User: What surface of the target does this minibinder cover? The target is the phosphocarrier protein HPr from Bacillota.

Target sequence: MHTVRLESRYGAADGLTPPIAAKIAECASKYKAHLSIVAGGRMTQIESLISVLSMDLRRGLPLTIVAEGPDAEAAAEDMRKLIEG

Starting binder: SREELEELDRYFLILYRYIQNPGLYSSAFIRRLLARFQEVIERLEEEFEDDPDDPDDPDDPDDPRERRRILIRRLPEVFRWLVEEVEKLEQ

Backbone model:
Amino acid sequence: MHTVRLESRYGAADGLTPPIAAKIAECASKYKAHLSIVAGGRMTQIESLISVLSMDLRRGLPLTIVAEGPDAEAAAEDMRKLIEG
Amino acid sequence: SREELEELDRYFLILYRYIQNPGLYSSAFIRRLLARFQEVIERLEEEFEDDPDDPDDPDDPDDPRERRRILIRRLPEVFRWLVEEVEKLEQ
């Protein structure tokens, strides 16, 4: 199992809005890797929109993107670009 | 409940696919699904307010109740966004 960890910060000024949440869920769905975000002492597996909406992401919040799977590098980098805005 | 959250996930997936490719579903079906989405949100809001086991001020980020509070606050925003996107397609 390939595991990738990327450090990032949440970039969107208005926090986690519905269109961004949808894009995060869609981004995760494109890859075989399992994606998670670690922020504020919480780890959230990105399995669906509902998982994403449970996160409290605000501009500047440091986070770690964790990807586990055969395409983990591509998944993590794609997610990082989306997170950073 | 978990079943209600899974129900919302299924409805969201269909609605999001419709927004990306409107030919996949009929408008009538999508309107019924939006109504169902709203109905489930209302049930979740009632259940959250009626749960006597949670204090009013759970600040622990590891607390499942705090995750649920965040979710309940955001679901109406998601619903409004979905309605707006569907209405754009049906102009």

Reply: It covers a largely hydrophobic, helical patch of HPr formed by P18, P19, A22, L49, I50 and L53. Around it lie polar target residues, including E26, R42, T44, S48, S54 and D56. The binder meets this surface with helices 1 and 3 and a loop. Every structure and effect discussed here is computed, and none is measured. Each mutant is compared with the baseline, meaning the best design so far.

User: Binder E45, in helix 2, has no steady contact with HPr. What is the predicted effect of E45R on binding?

Reply: Neutral. The arginine finds no lasting partner on the target either. Binder R67 gains packing against target S54, but the design fares about the same, so the starting sequence remains the baseline.

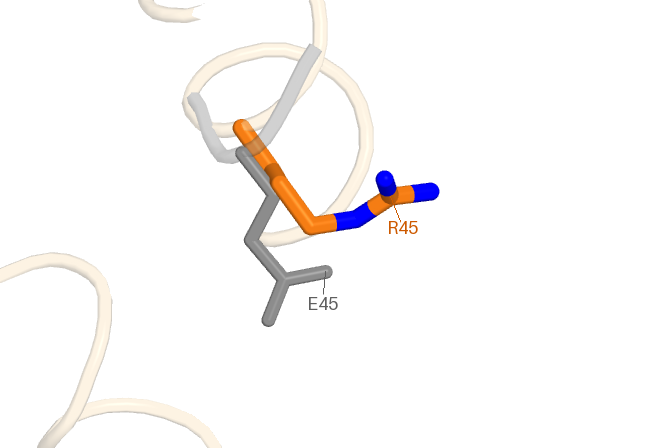
E45R, with the old side chain gray and the new one orange; target residues, blue in close-ups, are too distant to appear here. Each close-up shows one of several predicted models, with close polar atoms joined by dashes; a bond that most other predictions lack is treated as absent in the text.

User: Binder D9, in helix 1, hydrogen-bonds to target S48 and the I50 backbone, and rests against I50. Binder R67, in helix 3, lies against the like-charged target R42 and hydrogen-bonds to T44, S54 and the M43 backbone. How does predicted affinity change with D9V/R67L?

Reply: It falls sharply, and the mutant is dropped. No reliable bound arrangement emerges. Both new side chains are unable to hydrogen-bond, which probably matters, though the loss cannot be assigned to either alone.

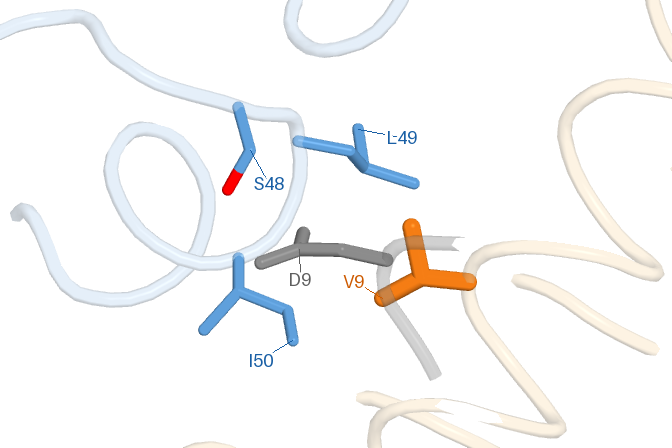
D9V beside target S48, L49 and I50.

User: Binder V78, in helix 3, sits against target P18 and L53. Is HPr expected to be bound less tightly after V78Q?

Reply: Yes, much less tightly in the prediction, so valine stays. The binder cannot be placed with confidence. A longer, polar side chain is probably a poor match for two nonpolar neighbours.

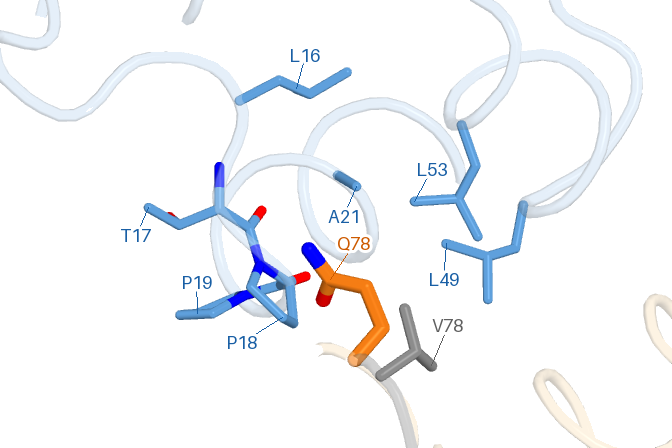
V78Q laid onto the earlier design's pose, with target L16, T17, P18, P19, A21, L49 and L53.

User: In helix 3, binder R74 lies against target L16 and L53, hydrogen-bonds to the L53 and M55 backbones, and forms a salt bridge with D56. Binder W81 covers target P18, P19 and A22. What is the effect of R74M/W81I?

Reply: Strongly negative for predicted binding, and neither is kept. There is no dependable complex to inspect. Methionine lacks arginine's hydrogen-bond donors and isoleucine lacks tryptophan's broad ring, so either or both could be responsible.

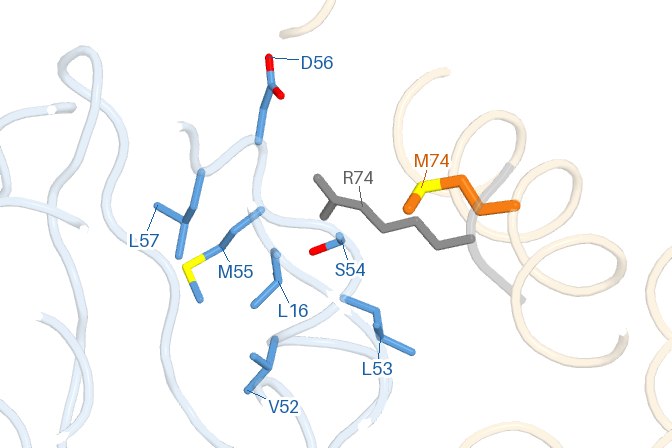
R74M with target L16, V52, L53, S54, M55, D56 and L57.

User: Binder P61, in a loop, touches target R42 and hydrogen-bonds to it through the backbone. Describe the change in predicted affinity with P61H.

Reply: It holds steady, and the baseline is unchanged. Histidine keeps the backbone hydrogen bond but loses the packing, which suggests that the proline ring's contact contributes little.

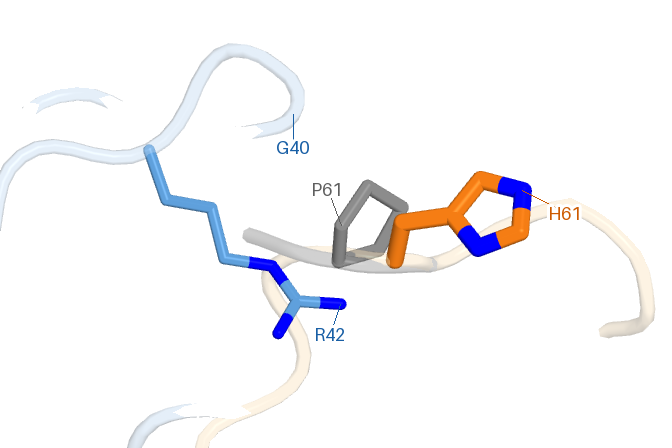
P61H near target G40 and R42.

User: Binder D9 engages target S48 and I50, while binder V78 meets target P18 and L53. Does D9N/V78K loosen the modelled binding?

Reply: Yes, greatly, and the pair is discarded. The binder's position becomes uncertain. Lysine would bring a charge to the nonpolar spot where glutamine also fares badly, although asparagine at position 9 may share the blame.

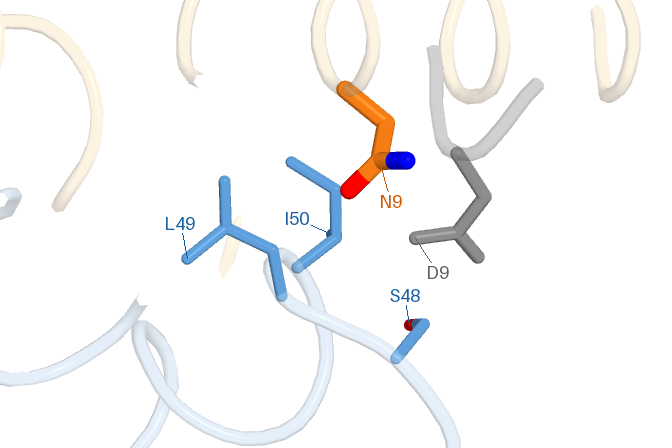
D9N beside target S48, L49 and I50.

User: Binder L13, in helix 1, makes no consistent contact with the target. How does L13I affect predicted binding?

Reply: Positively. L13I joins the baseline. Isoleucine has no consistent target contact either, so the contacts do not explain the gain. An effect on the binder's own packing is possible, but that is conjecture.

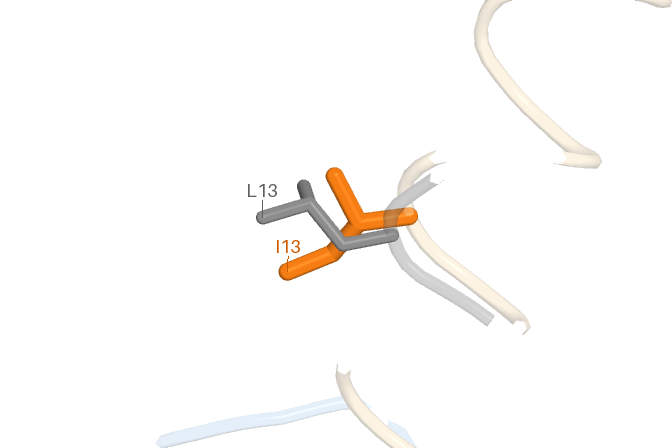
L13I, with no target residue near enough to draw.

User: What happens to predicted affinity with D9K/V78L, which replaces the aspartate bonded to target S48 and I50 and the valine against target P18 and L53?

Reply: It falls, so neither carries forward. Binder K9 still touches target I50 but loses the hydrogen bonds. Binder L78 keeps target P18 and trades L53 for L49. Binder E77 also reaches target P18, while binder F12 leaves target A22. The missing bonds or a shift caused by the bulkier leucine could account for the decline.

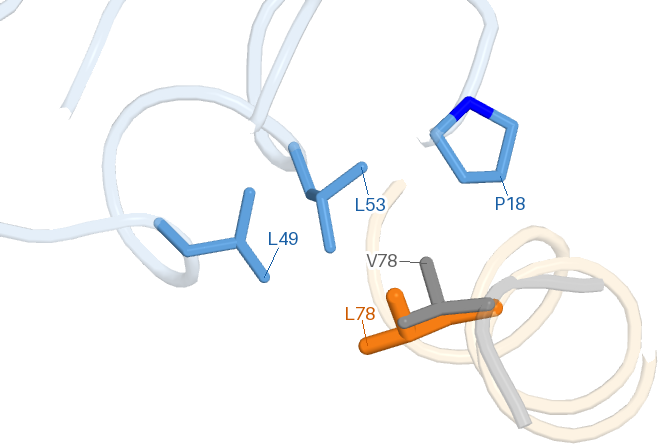
V78L with target P18, L49 and L53.

User: Is HPr held less tightly after V78D, at that same contact with target P18 and L53?

Reply: Yes, predicted binding is far weaker, with no trustworthy placement, and the baseline stands. Burying a carboxylate against nonpolar side chains would strip away its water without supplying a partner, which is the likely penalty.

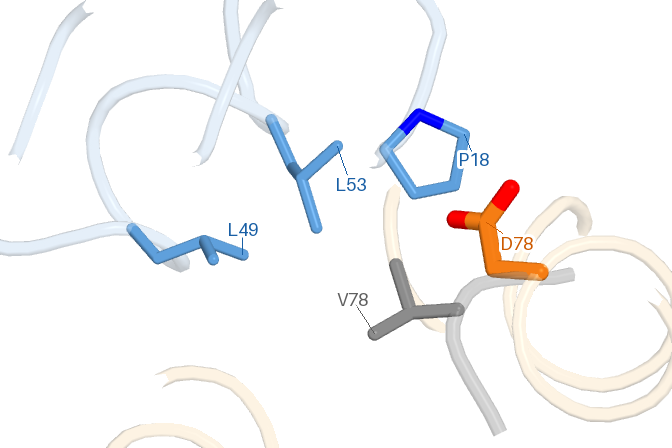
V78D with target P18, L49 and L53.

User: And what is the effect of V78P, which offers target P18 and L53 a proline in place of valine?

Reply: Strongly negative in the prediction, so valine stays again. No convincing complex forms. Proline is nonpolar, but it lacks the backbone amide hydrogen that a helix uses, so it probably distorts helix 3.

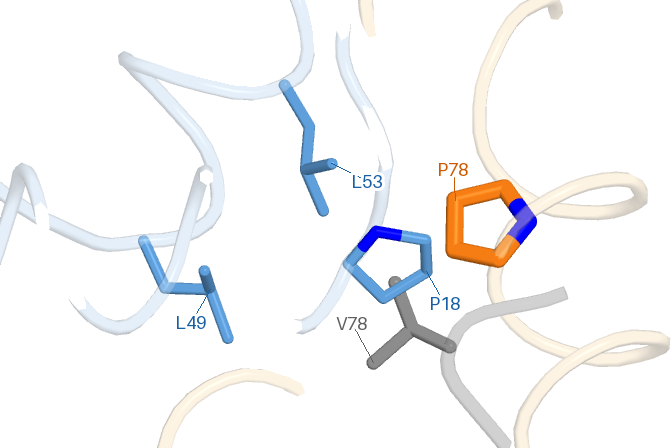
V78P with target P18, L49 and L53.

User: Binder W81 spans target P18, P19 and A22. How does predicted affinity respond to W81M?

Reply: It drops steeply, and the mutant is set aside. Its bound position is too uncertain to give contacts. Aromatic rings stack well against prolines, and a thin, flexible methionine probably cannot replace that flat surface.

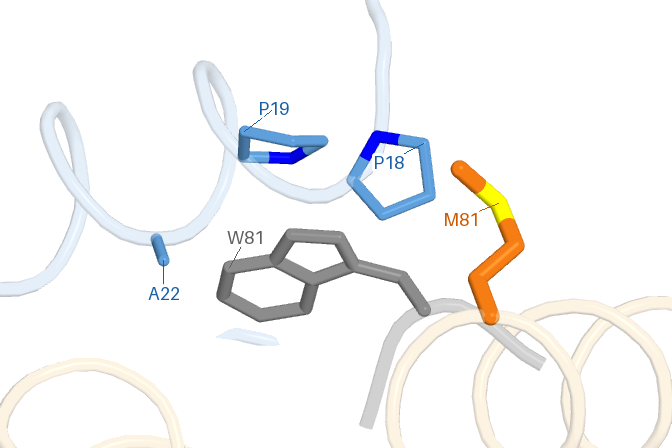
W81M with target P18, P19 and A22.

User: Binder R74 touches target L16 and L53, bonds to the L53 and M55 backbones, and pairs with D56. Does R74L weaken the expected binding?

Reply: Yes, by a large margin, so arginine is retained. The binder has no reliable placement. Leucine can offer nonpolar contact but no side-chain hydrogen bonds or charge, suggesting that this site depends on arginine's reach and polar tip.

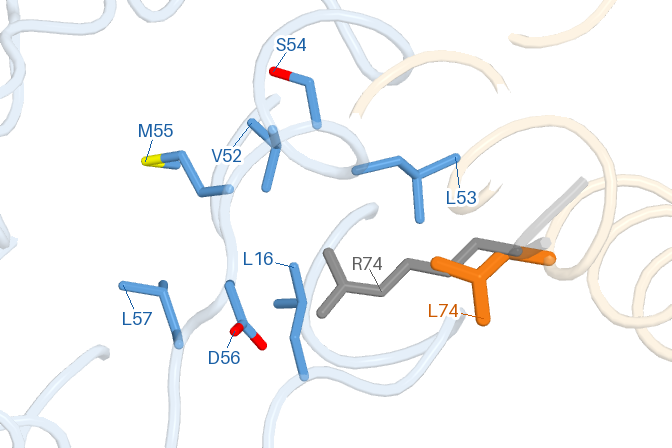
R74L with target L16, V52, L53, S54, M55, D56 and L57.

User: In the baseline, binder R67 hydrogen-bonds to target T44, S54 and the M43 backbone. What does R67K do to predicted binding?

Reply: Negative, and it is not adopted. Lysine only grazes target R42, M43, T44 and S54. The charge is preserved, so the likely difference is arginine's flat guanidinium group, which can donate hydrogen bonds across a wider span.

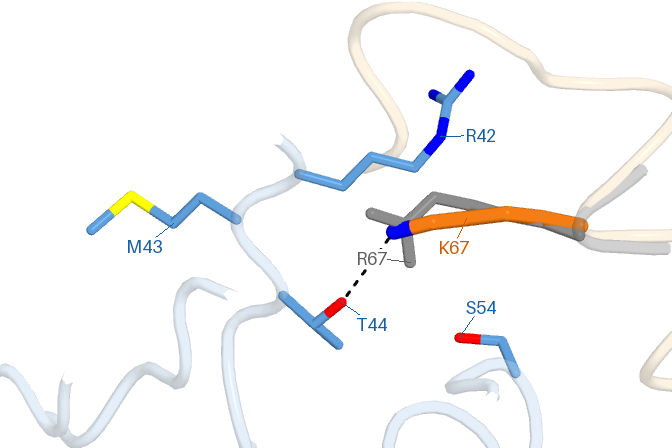
R67K with target R42, M43, T44 and S54.

User: Binder I70, in helix 3, rests on target S54. Describe the change in predicted affinity with I70L.

Reply: It falls, and isoleucine stays. Leucine touches target D56 instead. Binder Y16 loses its hydrogen bond to target E26, and binder R67 loses its bond to the target M43 backbone. Moving the side-chain branch may alter how the whole binder sits.

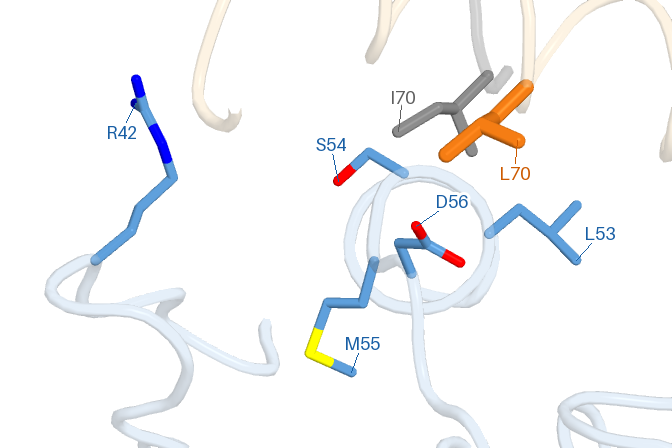
I70L with target R42, L53, S54, M55 and D56.

User: In helix 1, binder E4 has no stable target contact, while binder F12 lies against target A22 and L49. Is HPr bound less tightly after E4L/F12L?

Reply: No, it is predicted to be bound more tightly, and both substitutions join L13I in the baseline. Binder L4 makes no stable contact, while L12 meets target L49 and I50. Binder R67 loses its hydrogen bond to target S54, and binder R74 its salt bridge with target D56. Leucine at position 12 may fit the aliphatic patch better, but its contribution cannot be separated from that of E4L.

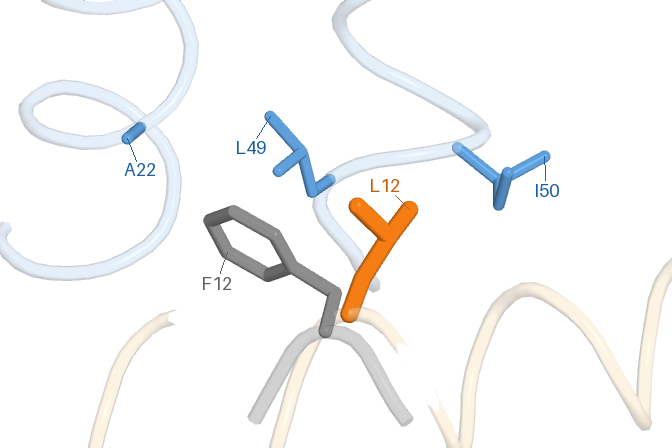
F12L with target A22, L49 and I50.

User: Binder E6, in helix 1, has no persistent partner on HPr. What is the predicted effect of E6R?

Reply: Neutral, so it is left out. Arginine finds no persistent partner either. A baseline contact between binder D62 and target R42 disappears, apparently at little cost.

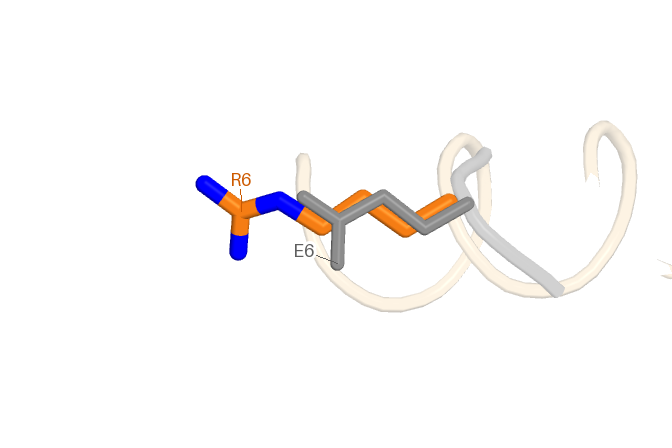
E6R, with no target residue within drawing range.

User: Binder N21 sits in a loop without steady target contact. How does predicted affinity change with N21D?

Reply: It stays about level, and the baseline keeps asparagine. Aspartate does not engage HPr either, which probably explains why the added charge matters little.

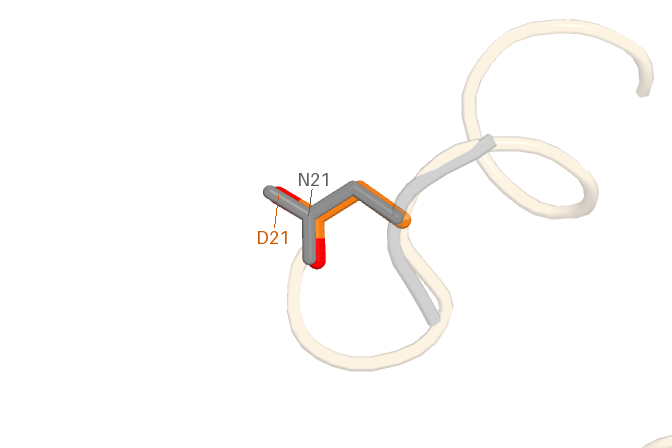
N21D, with no target residue close enough to show.

User: Binder R68, in helix 3, makes no lasting contact with HPr. Is the target held less tightly after R68M?

Reply: No, more tightly in the prediction, and R68M is kept. Methionine makes no lasting target contact, but neighbouring binder R67 regains its hydrogen bond to target S54. Removing an adjacent positive charge may help R67 settle into place.

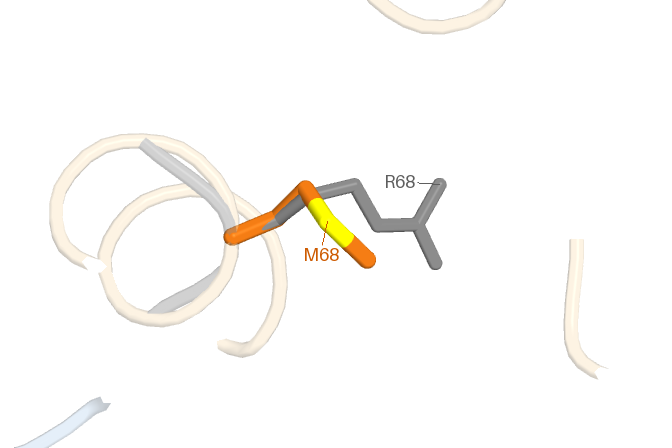
R68M, with no target residue near enough to appear.

User: Which design is best overall?

Reply: The one carrying E4L/F12L/L13I/R68M. Its predicted binding is far better than that of the starting design, and its interface is modelled with confidence.

Final binder: SRELLEELDRYLIILYRYIQNPGLYSSAFIRRLLARFQEVIERLEEEFEDDPDDPDDPDDPDDPRERMRILIRRLPEVFRWLVEEVEKLEQ

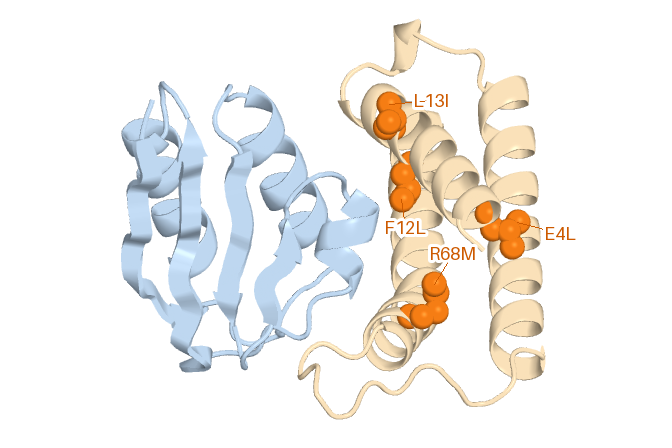
The whole final complex, with the target pale blue, the binder pale orange and side chains that differ from the start as orange spheres.

User: What does this target want from a binder?

Reply: The predictions favor a nonpolar helical face over HPr's hydrophobic patch. On the binder, that means a broad aromatic W81 over target P18, P19 and A22, a compact V78 against target P18 and L53, and L71 against target I50 and L53. Helix 1 adds the aliphatic L12 on target L49 and I50, and Y16, which touches target A22 and hydrogen-bonds to E26.

At the polar edge, they favor arginines. Binder R67 bonds to target T44, S54 and the M43 backbone, and binder R74 to the target L53 and M55 backbones, while the salt bridge with D56 appears dispensable. Between them, binder I70 rests on target S54. Positions without steady contact, such as binder 13 and 68, are also worth varying.

The predictions argue against polar, charged or proline residues at binder position 78, methionine for W81, and leucine for R74. Even the conservative R67K and I70L lower predicted affinity, so side-chain shape seems to matter here as well as charge and hydrophobicity.